Q: A histidine sits in a loop at one end of a broad hydrophobic patch on our target, the CtsR N-terminal HTH domain-containing protein from Acidaminococcaceae.

The target sequence is MRNIADVIEQFIISELFANDEDSINVKRSQLAEKLSCAPSQITYTLTTRFTPDKGFEVESKRGNGGFIRIVRLPQERTPKKLSLPPQIESAEGMVDALVEHRMITMREGRLLSYFLSFLGDHVTEKDKEKMIVSAYQSLTKGA

The starting minibinder is PSISEQFEDIKERIEEVYEDPDLSERAEELQEDIDDIEDEEDPHDVKVGIGILMLKIGLVFDRNGGKHADEAEELGHDLKDILDEVSEREQ

Co-folded model of the target and the binder:
Amino acid sequence: MRNIADVIEQFIISELFANDEDSINVKRSQLAEKLSCAPSQITYTLTTRFTPDKGFEVESKRGNGGFIRIVRLPQERTPKKLSLPPQIESAEGMVDALVEHRMITMREGRLLSYFLSFLGDHVTEKDKEKMIVSAYQSLTKGA
Amino acid sequence: PSISEQFEDIKERIEEVYEDPDLSERAEELQEDIDDIEDEEDPHDVKVGIGILMLKIGLVFDRNGGKHADEAEELGHDLKDILDEVSEREQ
């Protein structure tokens, strides 16, 4: 069974996707009551699981009725097929360019870079570049 | 375990992670990708296929706000083990 932070995280994520919006507003006390946990457990989950490096931003304003706003950072890609970025000399450079041009999110870029490090010398840099193109195009075809 | 058995384990784990209906179509695509990799005869094409699979898993599993990011990382590590084994047999 998952810990309470996993339960809180799963609930917030489900609410974000159910509403067809990039943000939700929650009162910490109401969420804690609904999930039968302490408000401090909500705060802990928000500070550890809903961070910019995981694709989220949390805005906590006391003067706004006590709501905490959880914003899903843009994960939408540029709506077009992958165009060749100028002056790309490496697979890591290609990933950086995709993030810079908002074709993938920062979090997606970090995970791709991590997996590219697994490939090492098993494949060529040209192969790695083809891999990135193939994976990216797979996602845009379904969009 | 054989490379084929490792791929079957990965396919089962992909299936088990997908309680999320938003990922089910992508899960089927990943299953087909694995079948295609297993049909490859050239070790280089197998390694390229594994690399593509890793990257697709990273992009697919991360979409729901990172809900499945830990599973994606674990699958990536297991695919690395297969990649290393394929590379060792390539003499």
């Amino acid at each position: 069974m998952r810990n309470i932070a996993d339960v809180i995280e799963q609930f917030i994520i489900s609410e974000l996707f159910a509403n067809d919006e990039d943000s939700i507003n929650v009162k910490r006390s109401q969420l804690a009551e609904k999930l039968s946990c302490a408000p401090s457990q909500i705060t802990y989950t928000l500070t550890t699981r809903f961070t910019p490096d995981k694709g989220f931003e949390v805005e906590s304003k006391r003067g706004n009725g006590g709501f905490i706003r959880i914003v899903r950072l843009p994960q939408e890609r540029t709506p077009k097929k992958l165009s060749l970025p100028p002056q790309i000399e490496s697979a890591e450079g290609m990933v950086d360019a995709l993030v810079e041009h908002r074709m993938i999110t920062m979090r997606e870029g970090r995970l791709l870079s991590y997996f590219l490090s697994f490939l090492g010398d098993h494949v060529t840099e040209k192969d790695k570049e083809k891999m990135i193109v193939s994976a990216y195009q797979s996602l845009t075809k379904g969009a | 375990p054989s490379i084929s058995e490792q791929f079957e384990d990965i396919k089962e784990r992909i299936e088990e992670v997908y309680e999320d209906p938003d990922l089910s179509e992508r899960a089927e695509e990943l299953q087909e990708d694995i079948d295609d990799i297993e049909d490859e005869e050239d070790p280089h094409d197998v390694k390229v296929g594994i690399g593509i699979l890793m990257l697709k898993i990273g992009l697919v599993f991360d979409r729901n706000g990172g809900k499945h990011a830990d599973e994606a990382e674990e699958l990536g590590h297991d695919l690395k083990d297969i990649l290393d084994e394929v590379s060792e047999r390539e003499q």

How do they meet?

A: All structures and binding effects here are computed predictions rather than experimental measurements. That histidine is the target's H122, which hydrogen-bonds to binder K47, D84 and S87. The binder's third helix lays M54, L55 and L59 along the patch, while its fourth covers target Y114 and F118. Each candidate carries swaps in the binder and is compared with the incumbent, the best design so far.

Q: What comes of R to K at position 26, M to V at 54, A to I at 72 and K to R at 80?

A: They are predicted to be damaging. In the second helix, K26 trades arginine's hold on target L139 for a hydrogen bond to the S138 backbone. The shorter V54 keeps target F115 but loses F118 and L119. I72 reaches target F17 and R80 stays on F118, but the pose shifts and binder H77 loses its bond to target Y114.

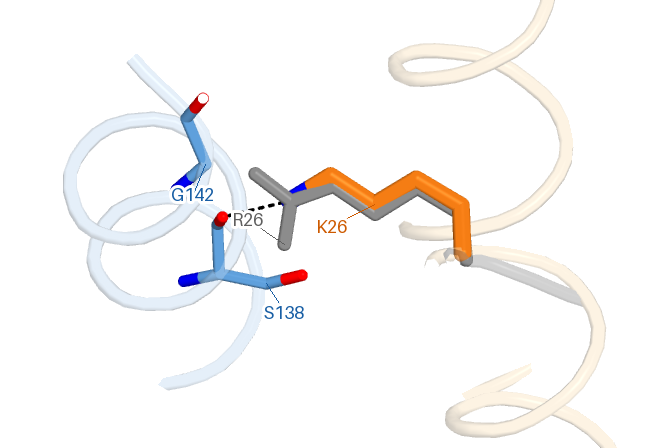
R to K at position 26 near target S138 and G142, with the old binder overlaid on the new pose, the old side chain gray, the new orange and target residues blue. Dashes in these pictures mark polar contacts in a single prediction; some don't hold up in repeat predictions, and the text doesn't count them.

Q: And R to H at position 63 with E to L at 73?

A: This pair is predicted to stabilize the complex and becomes the incumbent. H63, in the third helix, removes a positive charge from beside target R77. L73, in the fourth, gives up glutamate's hydrogen bond to target Y114 but packs against both Y114 and L111. Less repulsion and a better hydrophobic match could each contribute.

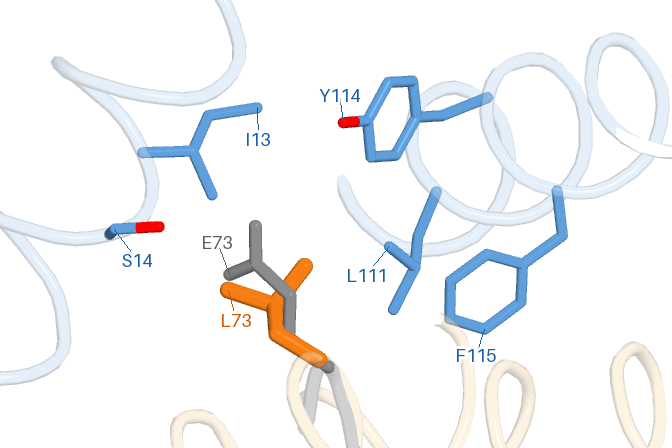
E to L at position 73, overlaid near target L111, Y114 and F115.

Q: What about E to Y at position 29, L to N at 73, G to L at 76 and H to V at 77?

A: The set is predicted to be severely damaging. No reliable binding arrangement emerges, so only the old contacts offer clues. E29 bonded to target S138, L73 covered L111, and H77 bonded to Y114. Leucine at 76 may also crowd target F115 and F118.

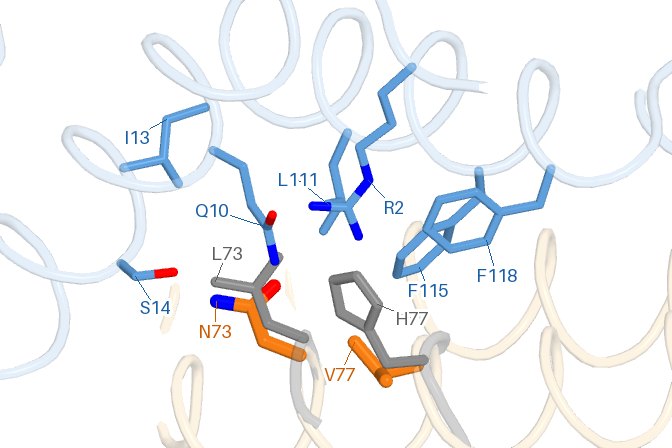
L to N at position 73 and H to V at 77, laid onto the earlier pose near target L111, F115 and F118.

Q: How do E to R at position 29 and L to M at 59 fare?

A: They are predicted to destabilize the complex. R29 abandons target S138 for G142 and A143. M59 keeps leucine's contacts with target L112 and A135 and adds Y136 and L139. The lost hydrogen bond or methionine's flexibility may outweigh that wider reach.

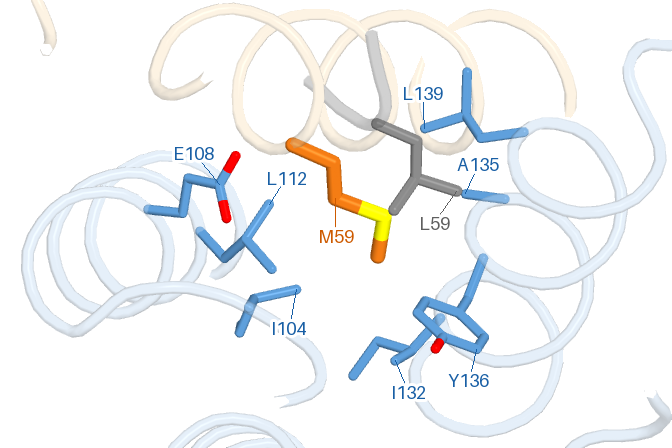
L to M at position 59 among target L112, A135, Y136 and L139.

Q: Take E to Q at position 29, A to L at 69, L to M at 83 and S to N at 87.

A: These are predicted to be tolerated, with no real change, so the incumbent stays. Q29 loses the bond to target S138. In the fourth helix, L69 newly meets target F17 and L111, M83 loosens from L119 and H122, and N87 preserves the bond to H122. Gains and losses may cancel.

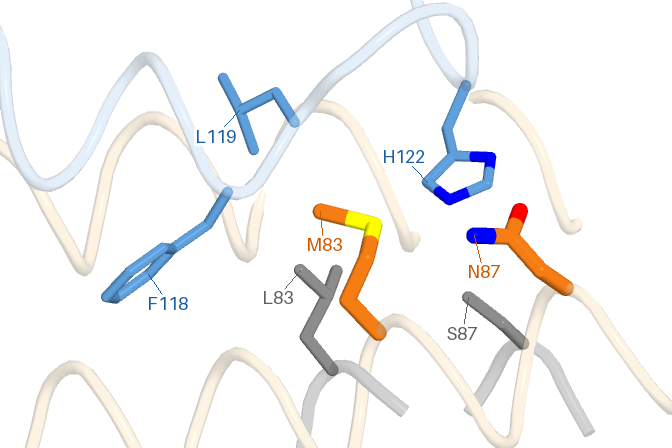
L to M at position 83 and S to N at 87 beside target F118, L119 and H122.

Q: What happens with M to A at position 54 and K to L at 56?

A: This candidate is predicted to destabilize the complex strongly. L56 touches target A135 and S138 as lysine did, but A54 loses F118 and only grazes F115. The pose moves, breaking the bonds to target S138 and Y114. As with valine, a short side chain at 54 probably leaves the aromatic surface underfilled.

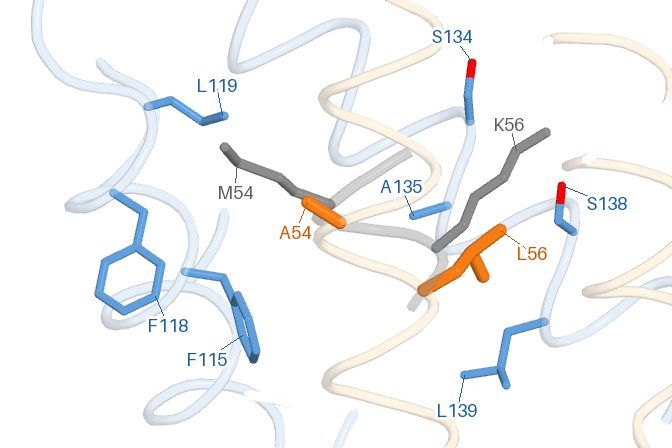
K to L at position 56 and M to A at 54 near target F115, F118, A135 and S138.

Q: And K to F at position 56 with D to F at 70?

A: Together they are predicted to be damaging. F56 keeps target S138 but leaves A135, and position 70, in the fourth helix, has no lasting contact before or after. Binder R26 gains bonds to target S134 while E29 loses its bond to S138. The rings seem to add hydrophobic surface without burying much of it.

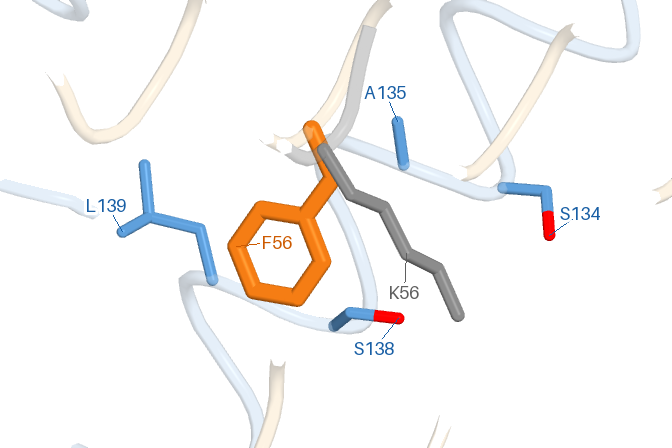
K to F at position 56 beside target A135 and S138.

Q: What of R to H at position 26, I to L at 52 and S to A at 87?

A: The trio is predicted to be advantageous and is carried forward. H26 rests on target L139, which arginine by now only brushed. L52, in the third helix, retains target M131 and S134 and adds A135. A87 gives up the bond to target H122. Closer packing may help, as may the preference of leucine and alanine for helices, but no swap can be credited alone.

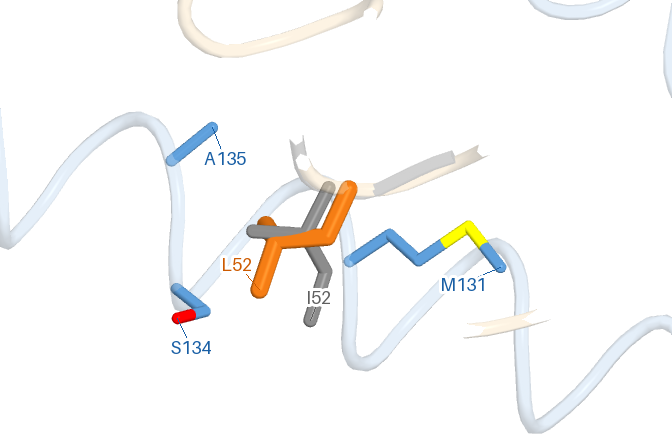
I to L at position 52 against target M131, S134 and A135.

Q: Consider L to F at position 52, L to Y at 55 and G to S at 65.

A: They are predicted to be highly damaging. F52 leaves target A135 and reaches K130. Y55 keeps leucine's partners, target L112, L116, M131 and I132, and adds further packing and backbone hydrogen bonds, while S65 stays clear in the loop. Yet binder H26, E29 and K56 all lose contacts, suggesting that the rings are too bulky to let the binder seat properly.

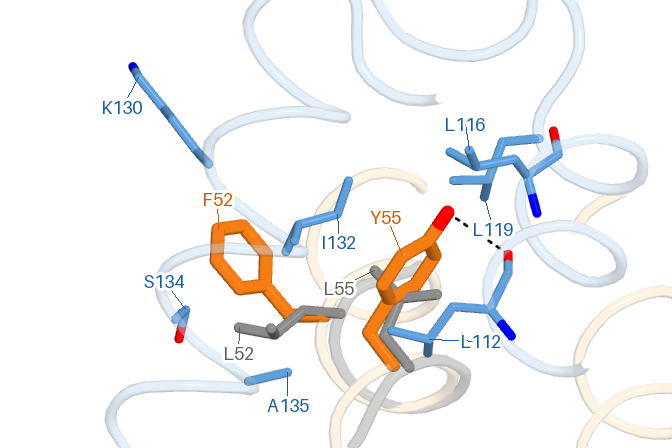
L to Y at position 55 and L to F at 52 among target L112, L116, K130 and I132.

Q: How about L to I at position 59, N to Y at 64 and A to F at 87?

A: The combination is predicted to destabilize the complex. I59 exchanges target E108 for I104 and Y136, the loop position 64 remains unengaged, and F87 packs against target H122. These contacts don't explain the decline, though isoleucine's branching near the backbone may suit the helix less well.

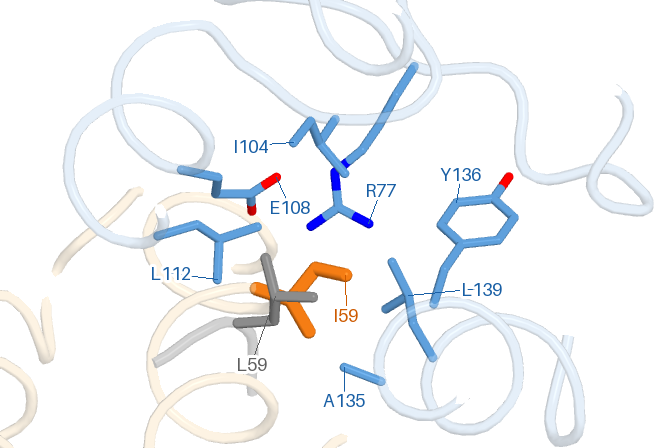
L to I at position 59 among target I104, E108, L112 and Y136.

Q: And G to S at position 51 with N to R at 64?

A: These swaps are predicted to be very damaging. R64 finds no stable partner. In the third helix, S51 presses on target L119 and M131, which glycine merely skimmed, and binder L55 loses target I132. Even a small polar side chain may wedge this close hydrophobic contact apart.

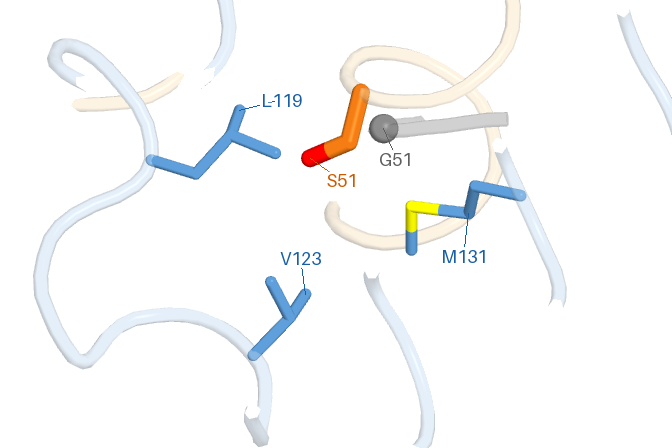
G to S at position 51 beside target L119, V123 and M131.

Q: What follows from E to L at position 29, K to L at 56, L to Q at 73 and A to S at 87?

A: They are predicted to destabilize the complex sharply. L29 cannot bond to target S138, L56 stays on A135, and S87 restores a bond to H122. Q73 loses leucine's packing on target L111 and Y114, consistent with that spot preferring a nonpolar side chain.

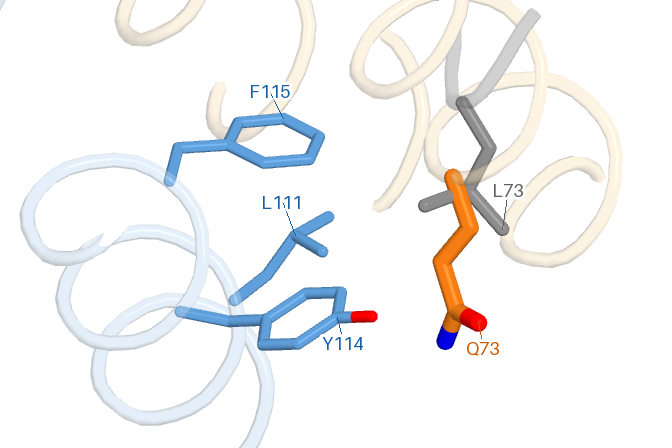
L to Q at position 73 near target L111, Y114 and F115.

Q: Suppose K to Y at position 47, G to N at 58, N to D at 64 and A to I at 87.

A: All four together are predicted to be tolerated, leaving the incumbent in place. Y47 and I87 settle on target H122, N58 on F115 and D64 on T105, where their predecessors made little or no contact. Binder H26 loses target L139 and M54 loses F118, perhaps offsetting those gains.

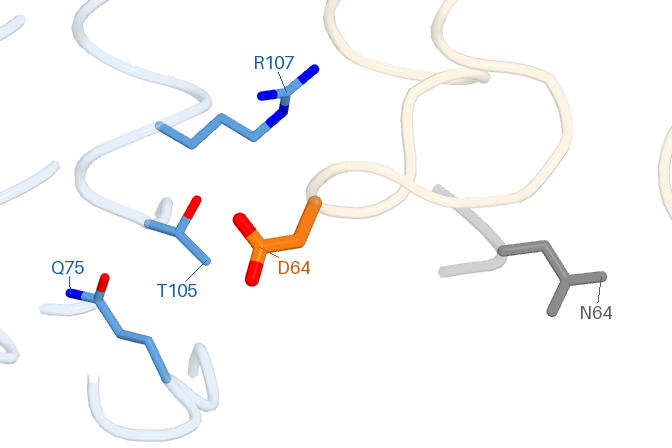
N to D at position 64, overlaid near target T105 and R107.

Q: What about V to I at position 48, G to F at 58 and G to F at 76?

A: This set is predicted to be severely damaging, and no dependable pose remains. V48 had fitted against target V123, D127 and M131. Both glycines lay close to target F115, so rings replacing them plausibly collide with it.

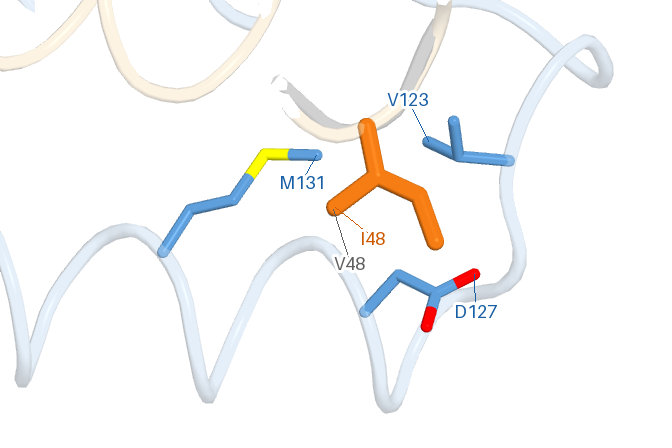
V to I at position 48, laid onto the earlier pose near target V123, D127 and M131.

Q: And Y to K at position 18, D to G at 62, G to P at 66 and A to V at 69?

A: The group is predicted to stabilize the complex and becomes the incumbent. G62, in the third helix, sacrifices a salt bridge with target R107 but removes a negative charge beside E108. V69 now packs on R107. P66 lightly touches target A18 and R107 and may stiffen its loop, while position 18, in the first helix, stays out of contact. Their separate contributions are unresolved.

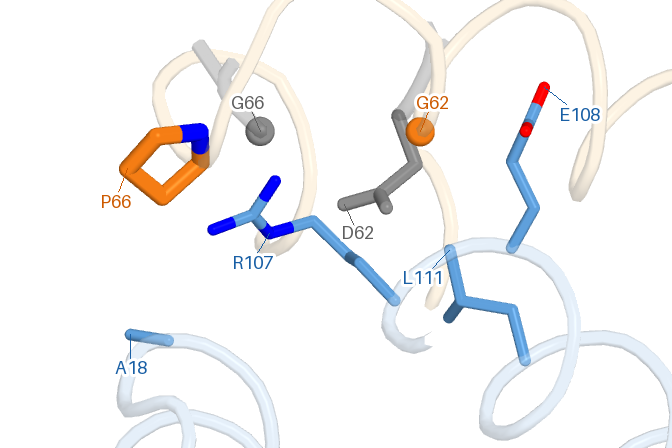
D to G at position 62 and G to P at 66, overlaid near target A18, R107, E108 and L111.

Q: How do K to P at position 47, L to F at 73, D to F at 84 and A to G at 87 fare?

A: They are predicted to be damaging. P47 and F84 forfeit hydrogen bonds to target H122, and G87 withdraws from it. F73 keeps target L111 and Y114 but loses I13, S14 and F115, which leucine had come to reach. Proline and glycine may also weaken their helices.

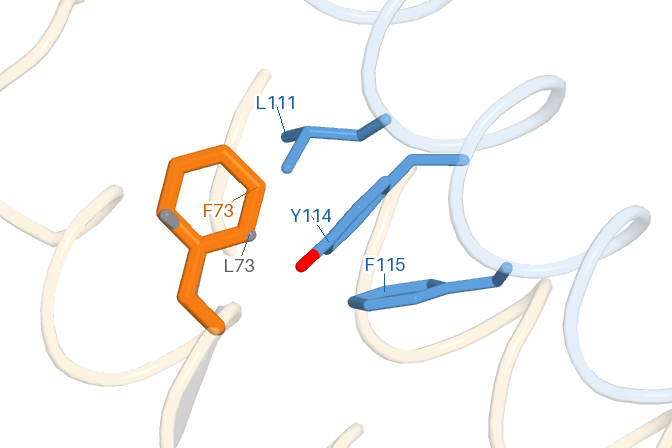
L to F at position 73, overlaid near target L111, Y114 and F115.

Q: Which design comes out best?

A: The incumbent carrying K18, H26, L52, G62, H63, P66, V69, L73 and A87. It is predicted to be strongly advantageous relative to the start, with a confidently modelled interface.

Its sequence is PSISEQFEDIKERIEEVKEDPDLSEHAEELQEDIDDIEDEEDPHDVKVGIGLLMLKIGLVFGHNGPKHVDEALELGHDLKDILDEVAEREQ

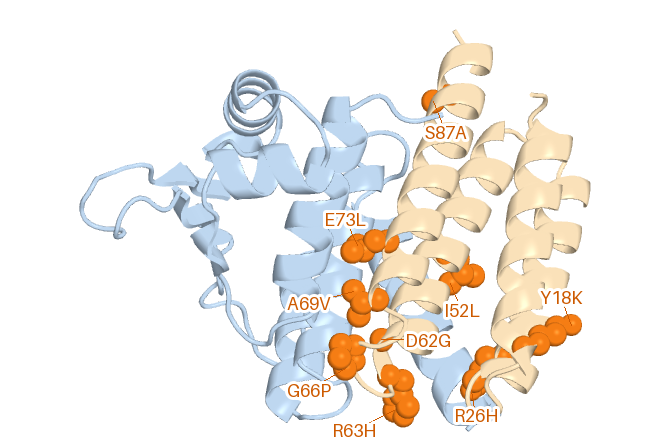
The final complex, with the target pale blue, the binder pale orange and side chains differing from the start as orange spheres.

Q: What does this target want from a binder?

A: The predictions favor a hydrophobic core of moderate side chains: L52 on target M131 and A135, L55 among L112, L116 and I132, L59 on L112 and L139, and L73 on L111 and Y114. Position 54 seems to need methionine's reach to cover target F115 and F118. Glycine suits the tight positions 51, 58 and 76, although asparagine at 58 is tolerated in one combination.

Around that core, the best design keeps K56 on target A135 and hydrogen bonds from E29 to target S138, H44 to D127, H77 to Y114, and K47 and D84 to H122. Position 87 does not appear to need one.

Since the swaps come in groups, the cautions are inferences. The predictions favor avoiding like charges near target R77 and E108, aromatic rings at binder positions 52, 55, 58 and 76, short side chains at 54 and polar ones at 73.